Client: A tryptophan lies among the hydrophobic side chains at this site on LolA, the bacterial outer membrane lipoprotein carrier. I have an 82-residue minibinder designed against it.

Target: MKRRTFLFAGLLALLPVSAHADDALLKEIAARVADSPVLRAEFSQTKTLAAMRKPFRIAGHFTYARDAGVLWQVASPYTVRYLIDARGTVEIGPDGQRKARASREAAGAAQAGQIMQALLSADLAPLQSSFELKPVRGADRWHVTLTPRKAEVARHLEHITVAGNTAVEQVDIFEAGGDHTEIRFTAIERDTRLNDAETALFARPD

Starting binder: MDEFFDFYFIFFGDPLVFLFAVALANRDRPFFRRALRRFRGNREALARADALFESLQEEDDFDLDPEDEERLRRYLRRELRR

Backbone model:
């Protein structure tokens, strides 16, 4: 709230114009990326703890289905699968046993799924209530910086950067303590429907 | 805030797995040895941490400076109370 963003409205009415240009670029980015009912990619995740400088590396595969959610499958150096949808996050072990994570009311659990879907689809405008979004058109790739608006989130998260062209190719997460996570996506594939194995995984009995 | 922790968990990985891998690398220090003993019943997280630690041993060793060690100890104490 506060009129800080409008302190210069009488003298310098520049912020509203900048917000309109950013909104237009966000729509352009979403339109460039958002045409696929199913998106699959390999991922490589590198986490550098500020204390150590030496990164941890995890690799796997994800499936994003616009009408079902996200299946996030870690394959190396350990195996675990996460199903993220409007009802929350479920961990699936190697024996197929499902465990709900952070059991909460259905309304509270949906936000993590929304953030995940927005990041993977580059349809980031819905996140504007929770994050300040700063899009930039680069020569080869667009970039969007997401900065949390709420102080309780900012205690843990400094900002997120998302970059890509016709798909999200890279996400960088900068934690308030100086830890950095880099996620790269390769072998990006688009499809119109899930395969049988994916459909079975998304079909939660709960 | 629990919603952002689920989001953190997916993108950052399970923070306990990374912290246990650091504890394994530093198990000669009493604080980290006690942390590992306290959570020995968390078999899945420890198994994942062991796999991650073994993947690091194929590379160079790493050290913690005292300030960053204290930051990690504070963070680990908070996570272990959950």
């Amino acid at each position: 709230m506060k009129r800080r963003t409008f302190l210069f409205a009488g003298l310098l009415a520049l912020l509203p114009v900048s917000a309109h240009a950013d909104d237009a670029l966000l729509k352009e980015i979403a339109a460039r990326v958002a045409d696929s009912p199913v998106l699959r990619a390999e991922f490589s995740q590198t986490k550098t703890l500020a204390a150590m400088r030496k990164p941890f590396r995890i690799a796997g595969h994800f499936t994003y289905a616009r009408d079902a959610g996200v299946l996030w499958q870690v394959a190396s150096p350990y195996t675990v699968r996460y199903l993220i949808d409007a009802r929350g996050t479920v961990e699936i072990g190697p024996d197929g046993q499902r465990k709900a994570r952070a059991s909460r009311e259905a309304a509270g659990a949906a936000q993590a799924g929304q953030i995940m879907q927005a990041l993977l689809s580059a349809d980031l405008a819905p996140l504007q209530s929770s994050f300040e979004l700063k899009p930039v058109r680069g020569a080869d790739r667009w970039h969007v910086t997401l900065t949390p608006r709420k102080a309780e989130v900012a205690r843990h998260l400094e900002h997120i950067t998302v970059a890509g062209n016709t798909a999200v190719e890279q996400v960088d997460i900068f934690e308030a303590g100086g830890d950095h996570t880099e996620i790269r996506f390769t072998a990006i594939e688009r499809d119109t429907r899930l395969n049988d194995a994916e459909t079975a995984l998304f079909a939660r009995p709960d | 805030m629990d919603e952002f922790f689920d989001f953190y968990f997916i993108f950052f990985g399970d923070p306990l797995v990374f912290l246990f891998a650091v504890a394994l690398a530093n198990r000669d220090r009493p604080f980290f040895r006690r942390a590992l003993r306290r959570f020995r019943g968390n078999r899945e997280a420890l198994a994942r941490a062991d796999a991650l630690f073994e993947s690091l041993q194929e590379e160079d060793d790493f050290d913690l400076d005292p300030e960053d060690e204290e930051r990690l100890r504070r963070y680990l104490r908070r996570e272990l109370r959950r």

Consultant: Every structure and outcome here is a computer prediction, with nothing measured in a lab. Each round mutates the parent, meaning the best binder so far.

Client: Binder F4 touches target V153, and binder L52 touches target F56 and P77. What does F4->W/L52->M do to affinity?

Consultant: Leaves it about the same, as predicted values go, so the parent stays. W4 meets target L157 instead, and M52 keeps both partners. These hydrophobic replacements seem tolerated.

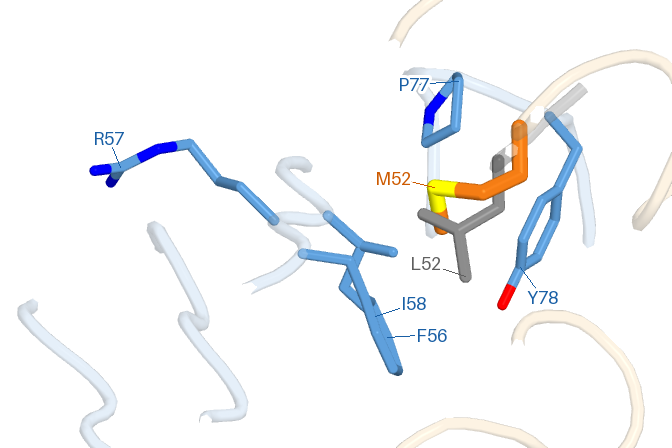
L52->M by target F56 and P77, with the old side chain gray, the new orange and target residues blue. Dashes in these pictures mark polar contacts in a single prediction; a bond that most other predictions lack is treated as absent in the text.

Client: L56, in binder helix 4, rests on target F56. Does L56->H tighten or loosen binding?

Consultant: Tightens it, by the prediction, making a new parent. Histidine keeps that contact and hydrogen-bonds to the backbone of target R57, which leucine's side chain cannot do. That probably explains the gain.

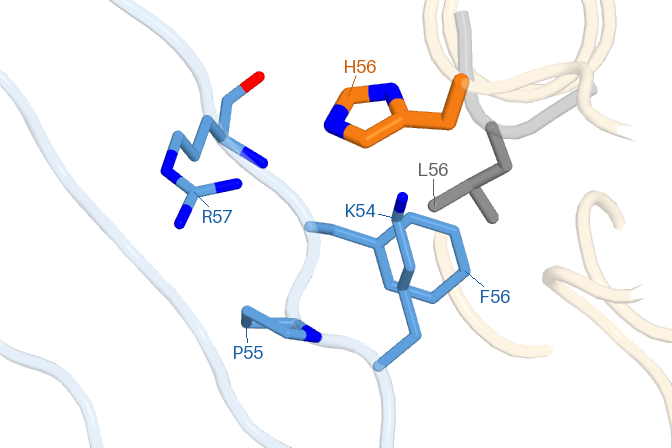
L56->H by target F56 and R57.

Client: Binder F9 lies against target Y82, binder L52 against target F56 and P77, and binder R27 has no steady partner. What does F9->S/R27->G/L52->V do to affinity?

Consultant: Lowers predicted affinity sharply, leaving no reliable pose. Shrinking two hydrophobic contacts may be responsible, but no mutation is isolated.

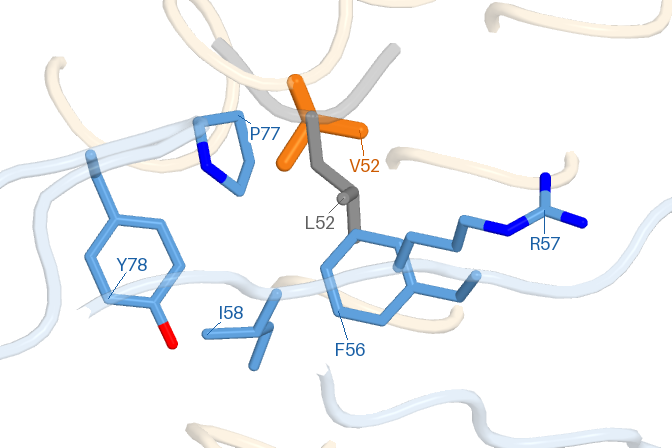
L52->V by target F56 and P77.

Client: Binder F11 nestles among target W72, M116, L119, I173 and I183. Binder D6 grazes the target, and A51 meets target P77. Does D6->Q/F11->Y/A51->V outperform the parent?

Consultant: No, it is predicted to underperform badly and cannot be placed with confidence. Burying tyrosine's hydroxyl in a greasy pocket is one possible cost.

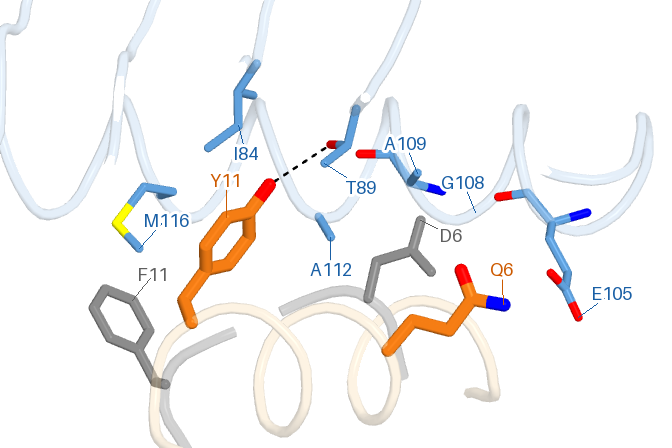
F11->Y/D6->Q by target T89, A112 and M116.

Client: Binder E3 touches target Q111, and A51 still meets target P77. How does E3->L/A51->N affect affinity?

Consultant: It greatly reduces expected affinity. Without a trustworthy pose, contacts cannot say why.

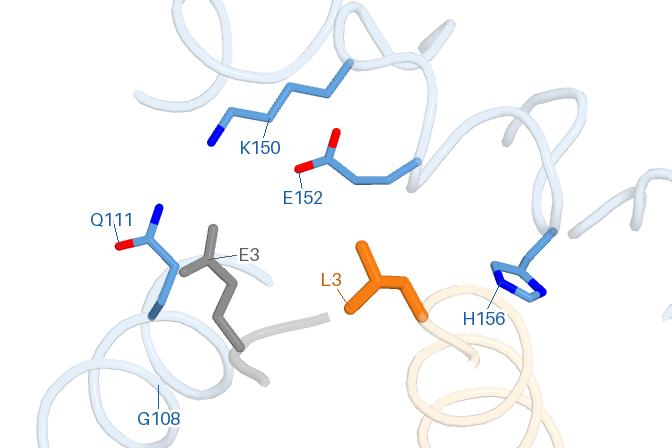
E3->L laid onto the parent's pose, by target G108 and Q111.

Client: Binder D6 skims target T89 and A109, binder D63 has no stable contact, and binder R71 touches target A51. Is binding tighter or looser with D6->Y/D63->L/R71->E?

Consultant: Looser, as modelled. Y6 hydrogen-bonds to target E105, L63 meets target M52 and F56, and E71 has no partner. The pose shifts, and binder I10 and F11 lose target W72, which may outweigh the additions.

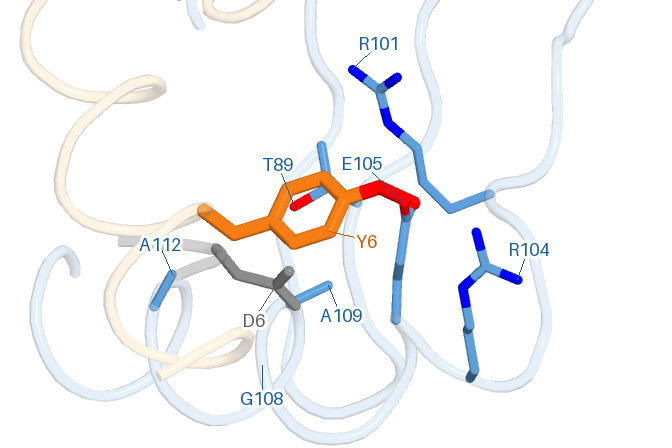
D6->Y by target R101, E105 and A109.

Client: In binder helix 1, Y8 hydrogen-bonds to target E175, and F12 contacts target I173, E175 and T181. What does Y8->L/F12->G do to affinity?

Consultant: Raises it in the prediction, so both carry forward. L8 makes only glancing contact, G12's backbone hydrogen-bonds to target K47, binder F11 reaches target L120, and binder D6 pairs with target R101. Less bulk may let the helix seat better.

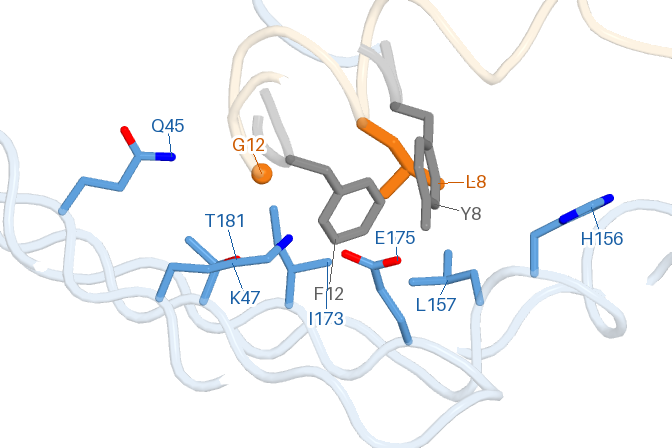
F12->G/Y8->L by target K47, I173 and E175.

Client: Binder G12 has that backbone bond, R33 has no lasting contact, and L52 rests on target F56 and P77. Does G12->F/R33->E/L52->V outperform the parent?

Consultant: No, computed binding is far worse, with no dependable pose. Restored bulk at 12 could interfere, though L52->V also features in an earlier collapse.

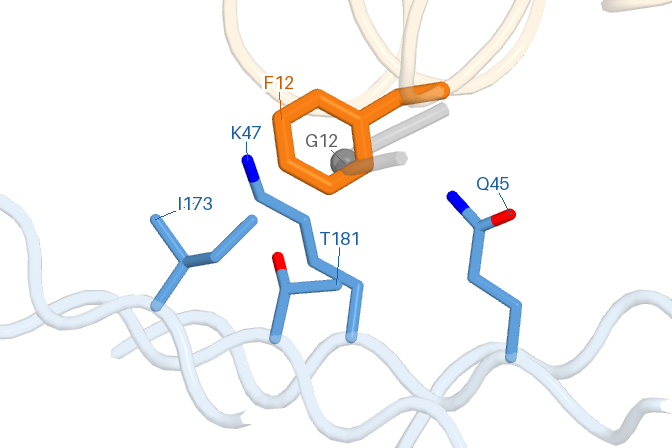
G12->F by target Q45 and K47.

Client: Binder R48 lies across target Y78 and V80 and forms a salt bridge with target E91. Binder M1 and A51 touch target E152 and P77, respectively. What does M1->Q/R48->P/A51->V do to affinity?

Consultant: Reduces it steeply in the model, and the placement becomes uncertain. Proline cannot make the salt bridge and probably disrupts helix 4, though the other mutations may contribute.

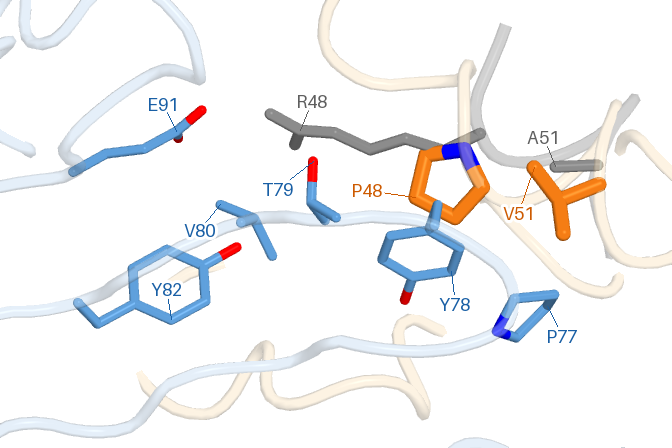
R48->P/A51->V laid onto the parent's pose, by target P77, Y78 and E91.

Client: Binder D6 and R48 form salt bridges with target R101 and E91, respectively. Does D6->F/R48->A tighten or loosen binding?

Consultant: Loosens it, by the look of the prediction. F6 lies against target R101, G108, A109 and A112, while A48 keeps only target Y78. The added packing apparently cannot replace the charge pairs.

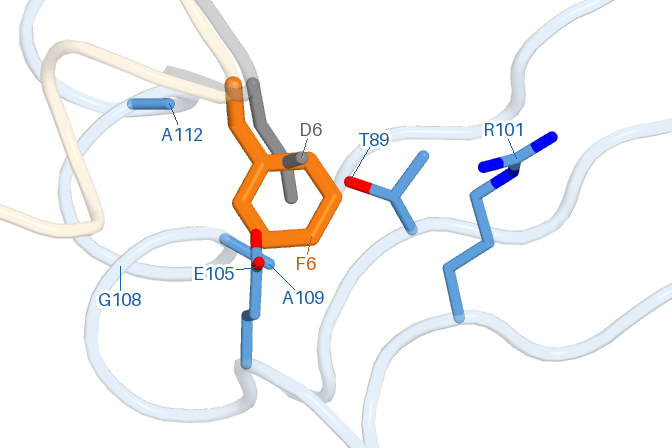
D6->F by target R101 and A112.

Client: Binder E3 touches target G108, and binder F9 touches target Y82 and R101. What does E3->R/F9->Y do to affinity?

Consultant: Nothing meaningful; predicted affinity holds steady and the parent stays. Those contacts persist, and Y9 adds a hydrogen bond to target E91. Keeping the ring may matter more than adding the hydroxyl.

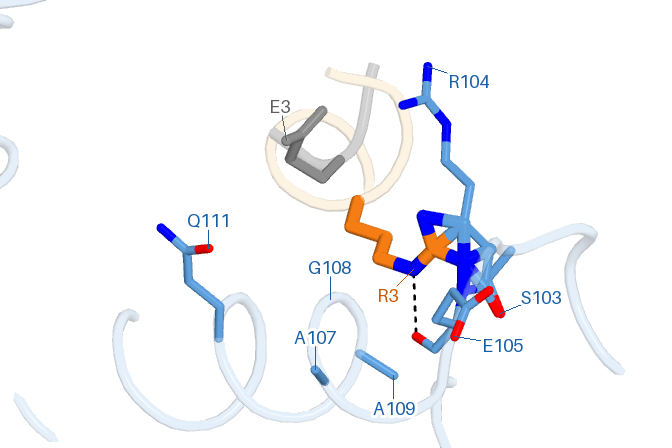
E3->R by target G108 and Q111.

Client: Binder F5 touches target H156, D6 pairs with target R101, and S55 meets target P77. Does F5->E/D6->E/S55->A outperform the parent?

Consultant: Yes, it outperforms in predicted binding and becomes the parent. E5 hydrogen-bonds to target H156, and A55 stays on target P77. E6 keeps the salt bridge and reaches target T89 and A112. Glutamate's extra length plausibly helps, but the credit cannot be divided.

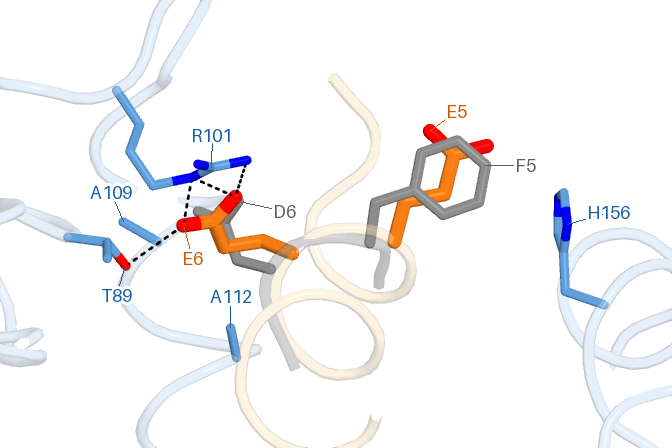
D6->E/F5->E by target T89, R101 and H156.

Client: Binder A35 makes no steady contact, and D68 in helix 5 brushes target A51. What does A35->V/D68->E do to affinity?

Consultant: Raises it, as computed, and both are kept. E68 forms a salt bridge with R53 in a target loop, the likelier cause. V35 still has no partner, though it could act indirectly.

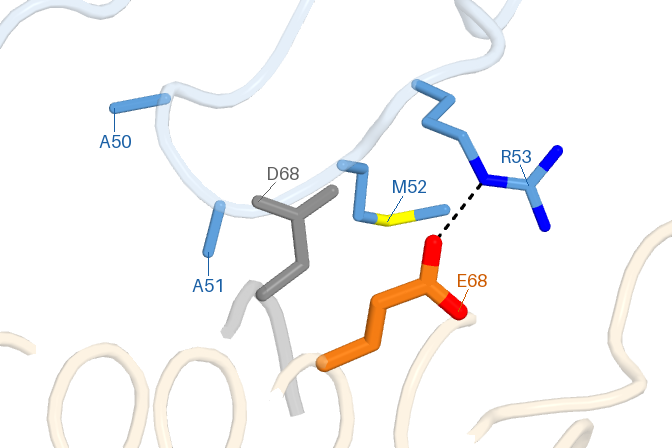
D68->E by target A51 and R53.

Client: Binder F9 sits against target Y82 and R101, while binder L64 lacks a regular partner. With F9->R/L64->P, is binding tightened or loosened?

Consultant: Loosened, the model suggests. R9 loses target Y82 and puts positive charge beside target R101, so repulsion is plausible. Proline may also alter the binder's loop.

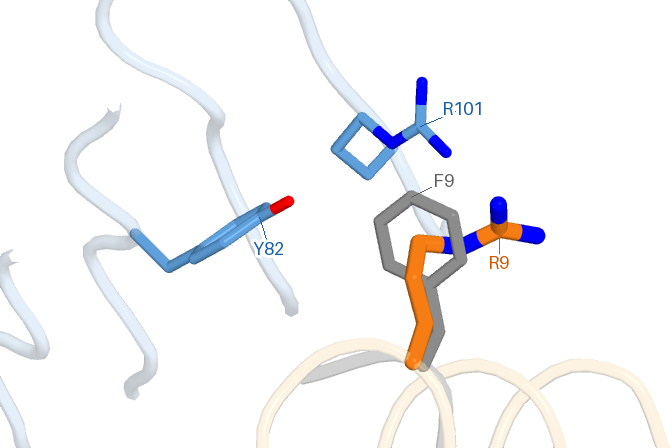
F9->R by target Y82 and R101.

Client: D61, in a binder loop, grazes target R53 and K54. What does D61->G do to affinity?

Consultant: Expected affinity holds steady, so the parent stays. Glycine grazes the same residues, suggesting that the aspartate contributes little.

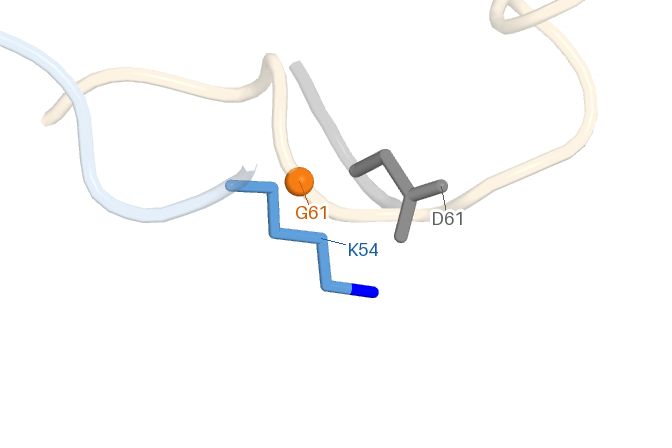
D61->G by target K54.

Client: Besides that light contact from D61, binder F62 skims target M52, and binder L16 has no consistent partner. Does L16->I/D61->G/F62->E outperform the parent?

Consultant: No, it is predicted to underperform, although E62 gains a salt bridge with target R53. D61->G alone is neutral, so suspicion falls on the other two, but the contacts don't explain the loss.

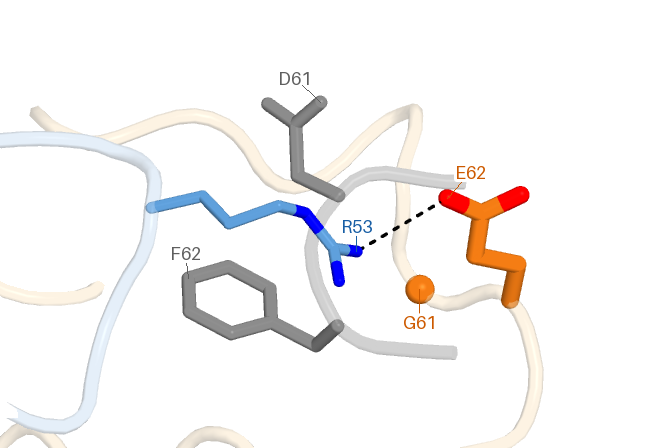
F62->E/D61->G by target R53, with the parent laid onto the new pose.

Client: Binder F9 contacts target Y82 and R101, I10 contacts target W72, Y82, I84 and M116, and F11 fills the adjoining pocket. What does F9->E/I10->V/F11->L do to affinity?

Consultant: Reduces modelled affinity greatly. V10 loses target M116, and L11 loses target L119, L120, V171 and I173. E9 pairs with target R101, while binder E6 loses that bridge. The smaller side chains probably underfill the pocket.

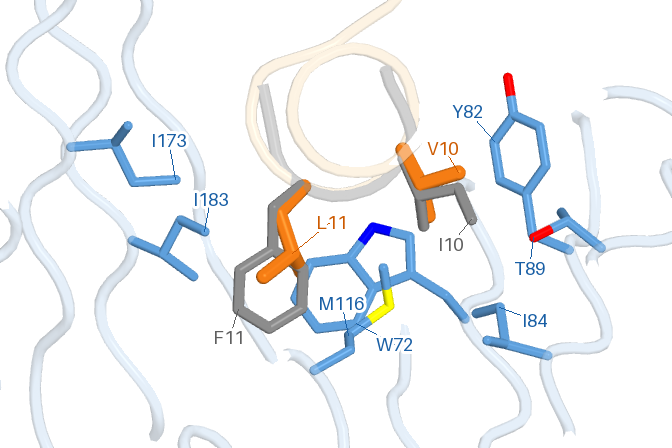
F11->L/I10->V by target W72, M116 and I173.

Client: Binder E6 touches target T89 and A112 and pairs with target R101; binder D61 only brushes a target loop. Does E6->S/D61->N tighten or loosen binding?

Consultant: Loosens it, according to the prediction. S6 scarcely reaches target A112. N61 hydrogen-bonds to the backbone of target P55, apparently too little to offset the lost salt bridge and packing.

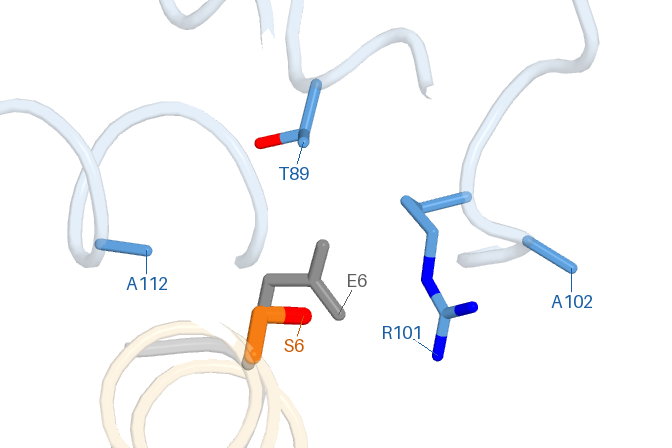
E6->S by target T89, R101 and A112.

Client: Which design is best overall?

Consultant: The one carrying F5->E/D6->E/Y8->L/F12->G/A35->V/S55->A/L56->H/D68->E. Its predicted binding is far better than the starting design's, with a confidently modelled interface.

Final binder: MDEFEEFLFIFGGDPLVFLFAVALANRDRPFFRRVLRRFRGNREALARADALFEAHQEEDDFDLDPEEEERLRRYLRRELRR

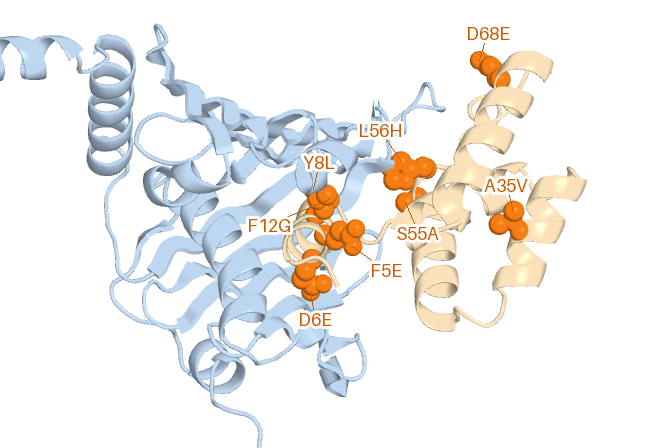
The final complex, with the target pale blue, the binder pale orange and side chains that differ from the start as orange spheres.

Client: What does this target want from a binder?

Consultant: The predictions favor large hydrophobic side chains on helix 1, with binder F7, I10 and F11 filling the pocket around target W72, M116 and L119. Nearby, they favor an aromatic ring at binder position 9 against target Y82, glutamate at 6 reaching target R101, and the slimmer pairing of leucine at 8 with glycine at 12.

At a second patch, around target F56 and P77, they favor leucine or methionine at binder position 52 and histidine at 56, bonding to the target backbone. Binder R48 and E68 supply complementary charges for target E91 and R53.

They disfavor shrinking binder positions 10 and 11, placing charge at 9, losing the acid at 6 or the arginine at 48, and putting valine at 52, or valine or asparagine at 51. Those warnings all come from combined mutations, so each remains an inference.